The starting design was an antibody Fv directed at the N-acetylglucosamine-specific IIB component of a Glc-family PTS system from Actinomycetes.

Target: MSQAADILAALGGAQNVVEIEPCITRLRTEVRDPSLVDERALRAAGAHGVLTSGDVVQVVLGPTADVVASDIDDLL

Starting design: VH: EVQLVQSGAEVKKPGASVKVSCKASGYTFTFYAMHWVRQAPGQGLEWIGGIAKFFRYPIYRRKFQGRVTMTADTSTSTVYMELSSLRSEDTAVYYCARKLRSSLAYWGQGTLVTVSS VL: DVQVTQSPSSLSASVGDRVTITCRSSQSLRYSETTDRLSWYLHKPGKAPQLLIYEVSKRASGVPDRFSGSGSGTDFTLTISSLQPEDFATYYCMQLLNRRATFGQGTKVEIK

This is the structural model for those sequences.
């Protein structure tokens, strides 16, 4: 329903996410299993880009990253 | 107006289980995690766990892992906490509390659980 | 696991006094450049806990401005600028950095 819920689901759900923190224009996330991350769903949820390195997935959101991080935090 | 209404007091024997309910109203139920906190007589506040209700994913304090189960029913906007293998030291008031950011902004009225032989 | 420790464990004060309570975390509670994940609660016997301060310094709705919070990183302070009769209670800090919360041990504020 919300952008925050859509992003969290695209990261593999609450069970797949270890950590999320905002970093200027990005969400820096650590996941348990990066193969569960659905980049197409992240872009559909408003990501301008997705950068993956091992277990770290950075979701580029632009200036609303802090607000989205806070909304995701409410879910968790 | 956010409201959290908990089920009534319980008296249990050691070894039994208790299931406390927390019915939420006044907000979009799945947008905010629900947490459970207890206070035993003469003790401070103790966090038990929380549940990300949209994903049905609980996280428990390690001390309670294996004895606690948290569930949510979105159709009734109700969260449940079940604690098994009860001991006398589990006697406490149990609270549900709704998360807002990194805090617990709204609290239920509390449910006294008494464990005695 | 993140530990938080309050000081003092108790204090005696009179109406009108300035009261300061500290909370120290075993790890930094910084979540972002502008946000640390530390909150303060008031608890009276027979009542549910009440959120006073969230994100270090932000007062919850309906909380009087005599309550203020400050600090960053690992060291945090709750200040009551002029203690009122209704403020005699136990106060707790809480961290909620990584979905697992920890409460401080509590500070009981008693009438002198």
């Amino acid at each position: 329903m919300s952008q925050a819920a859509d992003i969290l689901a695209a990261l593999g759900g609450a069970q797949n996410v270890v950590e999320i923190e905002p970093c200027i224009t990005r969400l820096r996330t650590e996941v348990r299993d990066p193969s569960l991350v659905d980049e197409r769903a992240l872009r559909a949820a408003g990501a301008h880009g997705v950068l993956t390195s091992g277990d770290v997935v950075q979701v580029v959101l632009g200036p609303t990253a802090d607000v989205v991080a806070s909304d995701i935090d409410d879910l968790l | 107006e956010v409201q959290l209404v908990q089920s009534g007091a319980e008296v249990k024997k050691p070894g039994a289980s208790v299931k406390v309910s927390c019915k939420a109203s006044g907000y979009t139920f799945t947008f905010y995690a629900m947490h459970w906190v207890r206070q035993a007589p003469g003790q401070g506040l103790e966090w038990i766990g929380g549940i990300a209700k949209f994903f049905r994913y609980p996280i428990y304090r390690r001390k309670f892992q294996g004895r606690v189960t948290m569930t949510a029913d979105t159709s009734t906007s109700t969260v449940y906490m079940e604690l098994s293998s009860l001991r006398s030291e589990d006697t406490a008031v149990y609270y549900c509390a709704r998360k807002l950011r990194s805090s617990l902004a709204y609290w239920g009225q509390g449910t006294l659980v008494t464990v005695s032989s | 696991d993140v530990q938080v420790t309050q000081s003092p464990s108790s204090l005696s004060a009179s109406v009108g006094d300035r009261v300061t309570i500290t909370c120290r975390s075993s790890q930094s509670l910084r979540y972002s450049e502008t946000t640390d994940r530390l909150s303060w609660y008031l608890h009276k016997p027979g009542k549910a806990p009440q959120l006073l301060i969230y994100e270090v310094s932000k007062r919850a709705s309906g909380v009087p401005d005599r309550f203020s919070g400050s600090g960053s990183g690992t060291d945090f302070t709750l200040t009551i600028s002029s203690l009122q009769p209704e403020d005699f209670a136990t106060y707790y800090c809480m961290q909620l950095l990584n979905r697992r919360a920890t409460f401080g041990q509590g500070t009981k504020v008693e009438i002198k």

HC and LC mark the binder's heavy and light chains, and residues without a prefix belong to the target. Numbering is sequential along each chain. All structures and binding effects came from computation rather than experiment.

The Fv sat over the target's acidic C-terminal helix. HC K99 and LC R37 formed salt bridges with D73, while HC Y32, HC A33 and HC R101 gathered around D74. CDR-H2 laid aromatic rings along the stretch from A5 to Q15, LC R99 reached the backbone of A14 and V17, and CDR-L1 covered strand residues I20 to P22.

## Mutant 1: HC T30I/Y57I

HC T30 only grazed L75, whereas HC Y57 rested against A14 and Q15. Per the model, changing both to isoleucine probably impaired recognition of the target, so the starting design remained the current lead. No reliable pose emerged. Losing the tyrosine's flat packing surface may have been responsible, but neither mutation was tested alone.

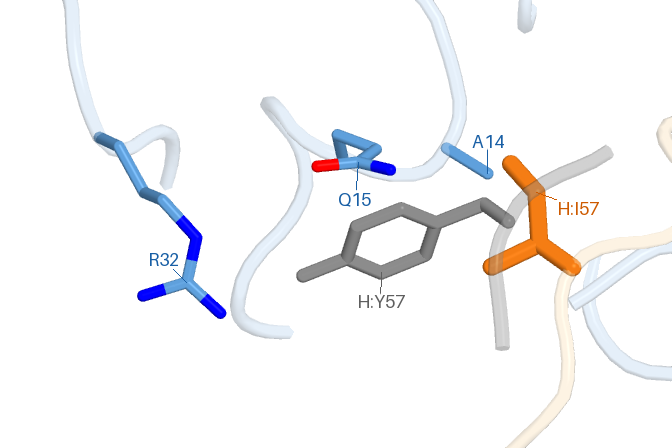
HC Y57I near A14, Q15 and R32, with the old side chain gray, the new one orange and target residues blue. Each close-up shows one of several predicted models, with close polar atoms joined by dashes; the text follows the consensus of the predictions, so the two can differ.

## Mutant 2: LC Y31F

LC Y31, in CDR-L1, lay along I20, E21 and P22 and hydrogen-bonded to the I20 backbone. With LC Y31F in place, predicted binding rose sharply, and this mutant became the current lead.

The phenylalanine kept P22 but now met A69, S70 and D73 on the helix. Elsewhere, HC R101 gained a salt bridge with D71, and LC R37 a hydrogen bond to S70. Removing the hydroxyl probably freed the ring to settle between strand and helix, repaying the lost hydrogen bond.

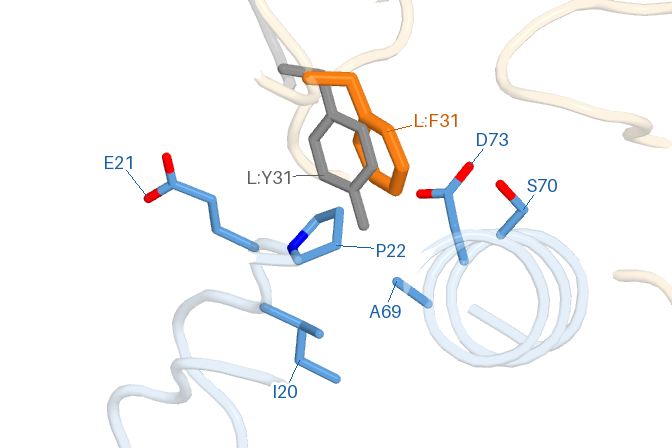
LC Y31F with I20 to P22, A69, S70 and D73.

## Mutant 3: HC Y57D/LC R99K

HC Y57 covered A14 and Q15, while LC R99 touched L76 and hydrogen-bonded to the backbone of A14 and V17. HC Y57D/LC R99K appeared to impair predicted binding severely and was dropped. The complex could not be modelled with confidence. Aspartate offers little packing surface, and lysine bridges backbone carbonyls less readily than arginine, so either could have contributed.

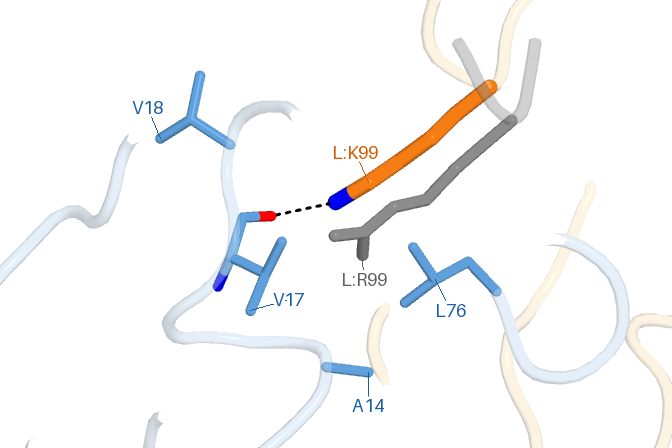
LC R99K beside A14, V17, V18 and L76.

## Mutant 4: HC F55W/LC R99M

HC F55 lay on L8, A9, G13 and A14, next to the backbone held by LC R99. Per the model, HC F55W/LC R99M probably weakened recognition greatly, and the current lead stood.

Tryptophan kept the same partners, although neighboring HC F54 lost A5. Methionine still touched L76 but could not donate the arginine's hydrogen bonds. That loss was a plausible cause, and a new bond from HC K99 to the L76 backbone evidently did not compensate.

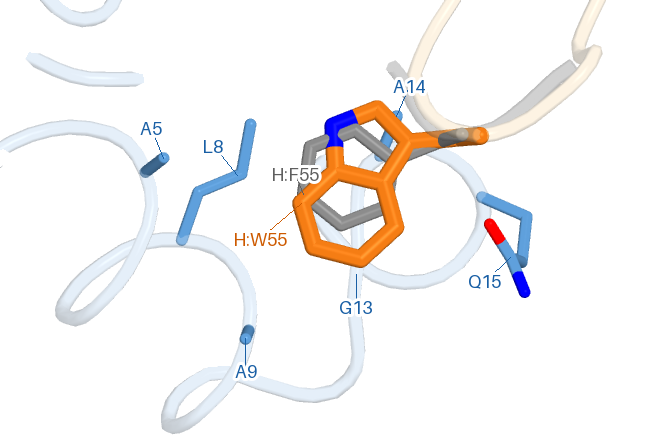
HC F55W against L8, A9, G13 and A14.

## Mutant 5: HC F55M/LC R37L

LC R37 paired with D73 and hydrogen-bonded to S70, while HC F55 covered the patch around L8. With HC F55M/LC R37L in place, computed binding fell steeply, and neither mutation was kept. No dependable pose was obtained, so the loss of a charge or of a rigid ring could only be suspected.

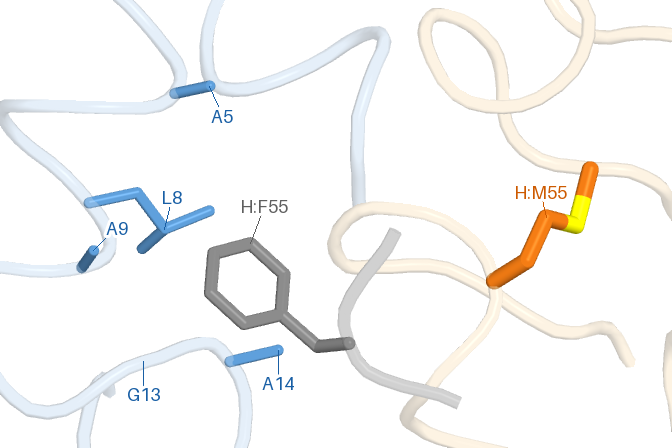
HC F55M, laid onto the earlier design's pose, near L8, A9, G13 and A14.

## Mutant 6: LC R37N/L97Y

LC R37 held S70 and D73, and LC L97 in CDR-L3 merely brushed D73. LC R37N/L97Y appeared to impair modelled binding heavily, leaving the current lead unchanged.

The asparagine made no lasting contact, and LC F31 lost D73. New hydrogen bonds joined LC Y97 to E19 and LC N98 to the V18 backbone, but they seemingly could not replace the salt bridge.

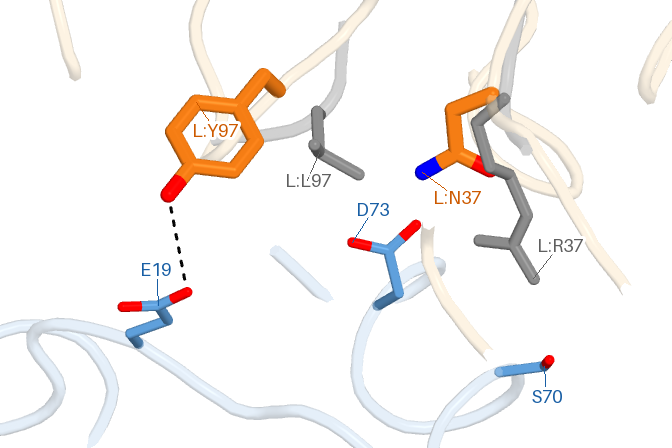
LC R37N/L97Y with E19, S70 and D73.

## Mutant 7: HC R101F/LC R30G

HC R101, in CDR-H3, bonded to the S70 backbone and formed salt bridges with D71 and D74. LC R30 scarcely reached E21. Per the model, HC R101F/LC R30G probably impaired recognition severely, and the pair was discarded.

Neither new residue held the target steadily, the pose shifted, and LC F31 left P22, A69 and S70. Removing a positive charge from the acidic helix was the likelier cause.

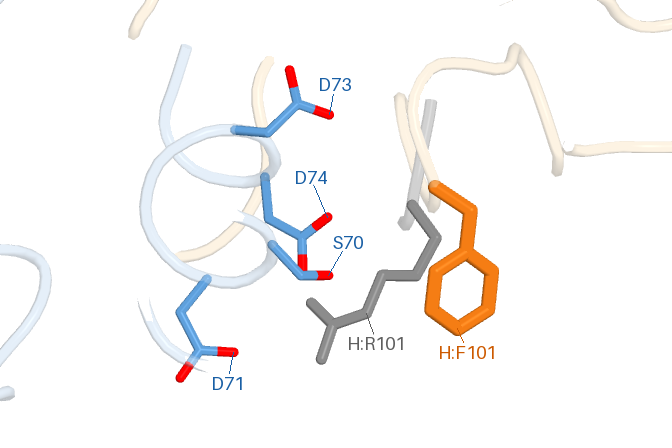
HC R101F beside S70, D71, D73 and D74.

## Mutant 8: HC A33L

HC A33, in CDR-H1, sat against L76 and shared a backbone-to-backbone hydrogen bond with D74. With leucine in its place, expected binding fell a long way, so alanine stayed. The model found no convincing pose. Where two backbones approached so closely, there was probably no room for a larger side chain.

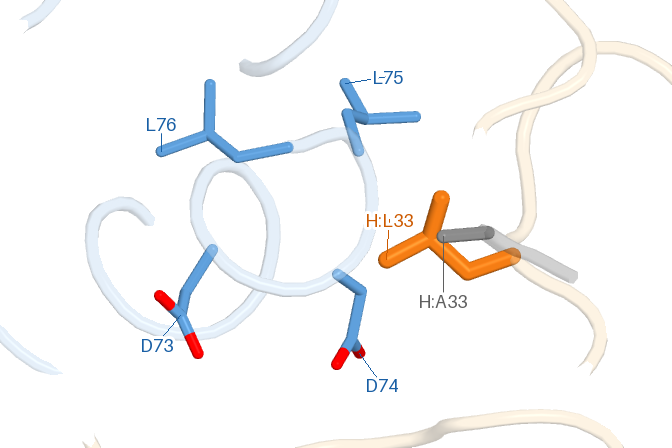
HC A33L next to target residues D73 to L76.

## Mutant 9: HC T30L

HC T30 lay at the rim, just within reach of L75. HC T30L appeared to have essentially no effect on predicted binding and was not adopted. Leucine stayed equally marginal, although HC F31 gained contact with L75. The position probably contributed little, which made HC Y57I the stronger suspect in mutant 1.

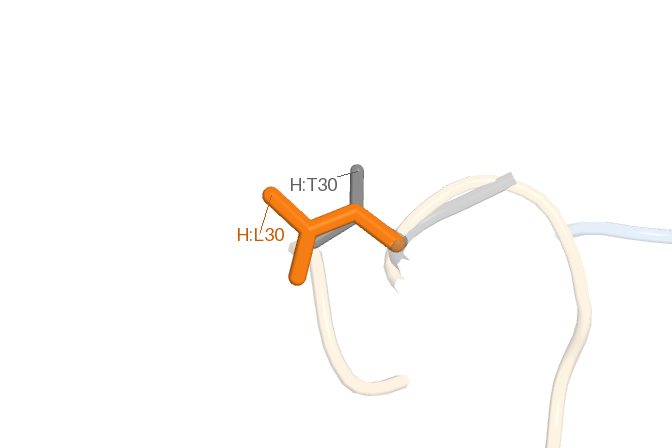
HC T30L, with no target residue close enough to be drawn.

## Mutant 10: HC F31S/F54L

Both phenylalanines faced the target's N-terminal end, HC F31 at S2 and HC F54 at A5. Per the model, HC F31S/F54L probably enhanced recognition, and it became the current lead.

The serine lightly touched D74 and L75, and the leucine packed against M1. Smaller side chains may have fitted this edge more comfortably, although their separate contributions were unknown.

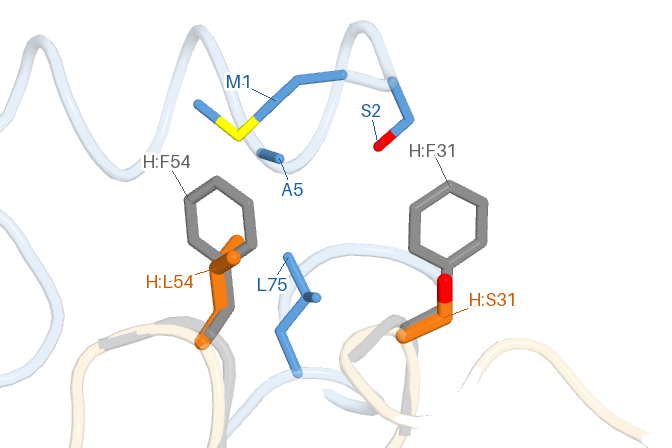
HC F31S/F54L with M1, S2, A5 and L75.

## Mutant 11: HC K53V/S102G

HC K53 in CDR-H2 skimmed L75, and HC S102 in CDR-H3 hydrogen-bonded to D73. With HC K53V/S102G in place, modelled binding rose, and both mutations were carried forward.

Valine remained peripheral, glycine gave up the hydrogen bond, and HC K99 lost its packing with L76. LC N98 gained a bond to the V18 backbone, but these contacts did not clearly explain the improvement.

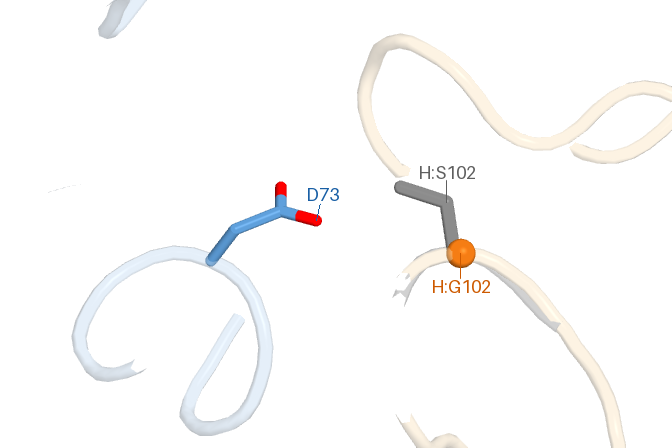
HC S102G beside D73.

## Mutant 12: HC S31E/L100R

HC S31 grazed D74 and L75, and HC L100 grazed D74. HC S31E/L100R appeared to make little difference to computed binding, so the current lead was retained. Both new side chains stayed on the fringe. The arginine formed no salt bridge, suggesting that mere proximity to an acid was insufficient.

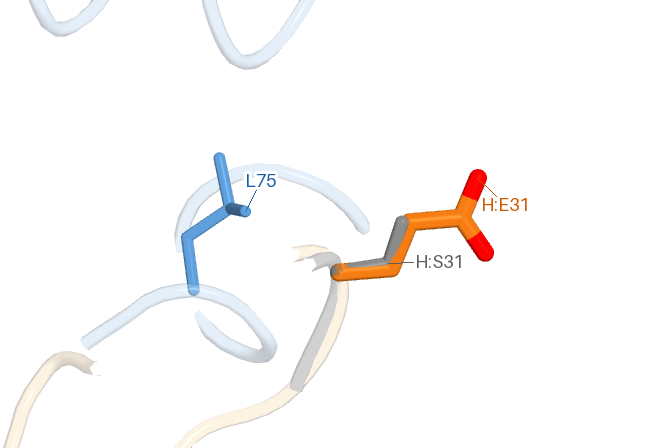
HC S31E near L75.

## Mutant 13: HC S31E/M34I

The same rim mutation was combined with HC M34I, at a position without stable target contact. Per the model, the pair probably left recognition intact, and it was not taken up. Contacts at both sites were unchanged, so the glutamate was presumably too exposed to matter.

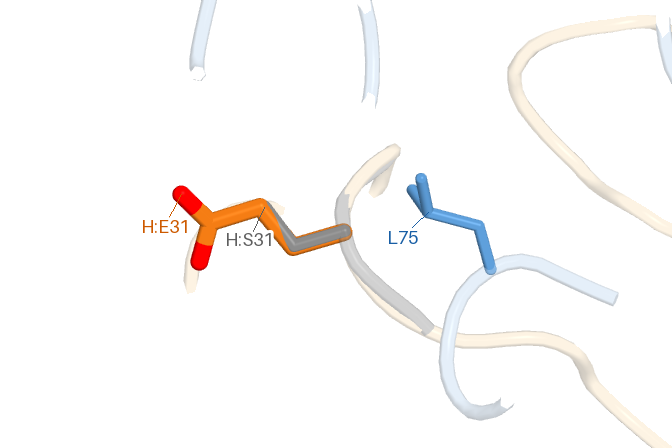
HC S31E in this mutant, shown with L75.

## Mutant 14: HC V53W/R101N

HC V53 hardly met L75, whereas HC R101 engaged S70, D71 and D74. With HC V53W/R101N in place, predicted binding fell, and the current lead stood.

Tryptophan stayed marginal, and HC A52 gained contact with L76. Asparagine hydrogen-bonded to S70 and kept the backbone bond to D74, but the salt bridges disappeared. As in mutant 7, the missing charge was the likely cost.

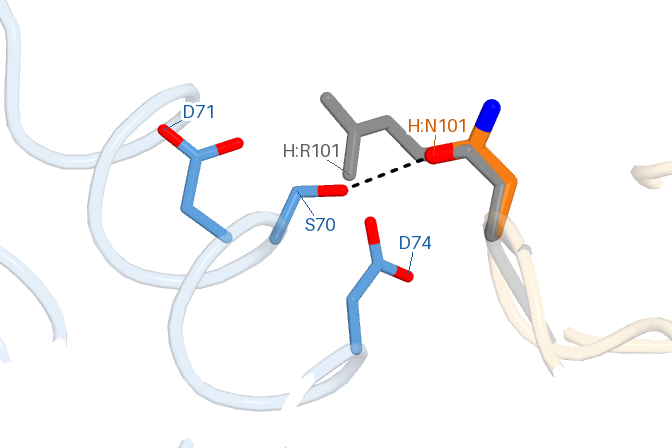
HC R101N with S70, D71 and D74.

## Mutant 15: HC Y32F

HC Y32, in CDR-H1, leaned on D74. HC Y32F appeared to leave modelled binding about level, and tyrosine was kept. Phenylalanine made the same contact, implying that the hydroxyl was dispensable.

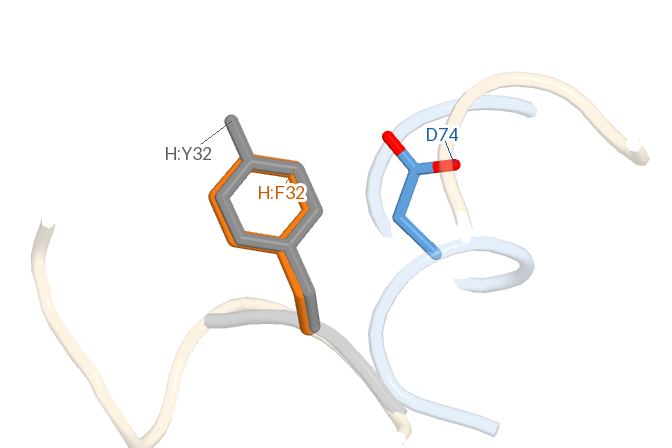
HC Y32F against D74.

## The final design and the target's preferences

Mutant 11 was the best overall, with far stronger predicted binding than the start and a confidently modelled interface. It carried HC F31S/K53V/F54L/S102G and LC Y31F.

Final design: VH: EVQLVQSGAEVKKPGASVKVSCKASGYTFTSYAMHWVRQAPGQGLEWIGGIAVLFRYPIYRRKFQGRVTMTADTSTSTVYMELSSLRSEDTAVYYCARKLRGSLAYWGQGTLVTVSS VL: DVQVTQSPSSLSASVGDRVTITCRSSQSLRFSETTDRLSWYLHKPGKAPQLLIYEVSKRASGVPDRFSGSGSGTDFTLTISSLQPEDFATYYCMQLLNRRATFGQGTKVEIK

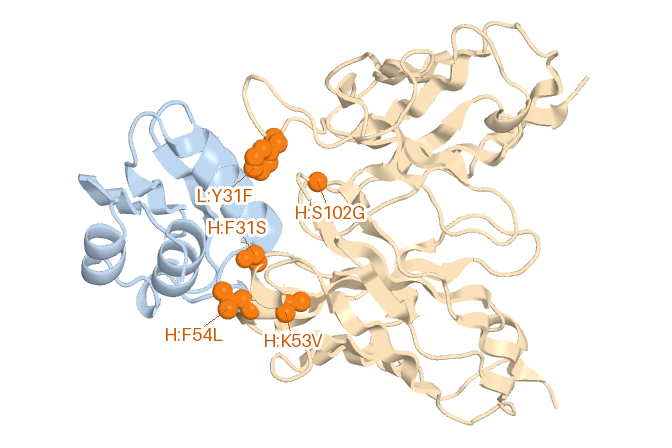
The final complex, with the target pale blue, the binder pale orange and side chains that differ from the start as orange spheres.

The predictions favored positive charges placed directly against the acidic helix: HC K99 and LC R37 at D73, and HC R101 at D71 and D74. They also favored phenylalanine at LC 31, between P22 and the helix, and a small residue at HC 33. Around A14, the preferred arrangement kept aromatic HC F55 and HC Y57, with LC R99 bonding to the backbone. Support for these aromatics and the arginines came from paired mutations, and HC K99 was never varied.

At the rim, the predictions favored the smaller pairs HC S31/L54 and HC V53/G102, and tolerated the changes tried in mutants 9, 12 and 13. They argued against adding bulk at HC 33, removing the rings at HC 55 or 57, or trading the interface arginines for other side chains, even ones able to form hydrogen bonds.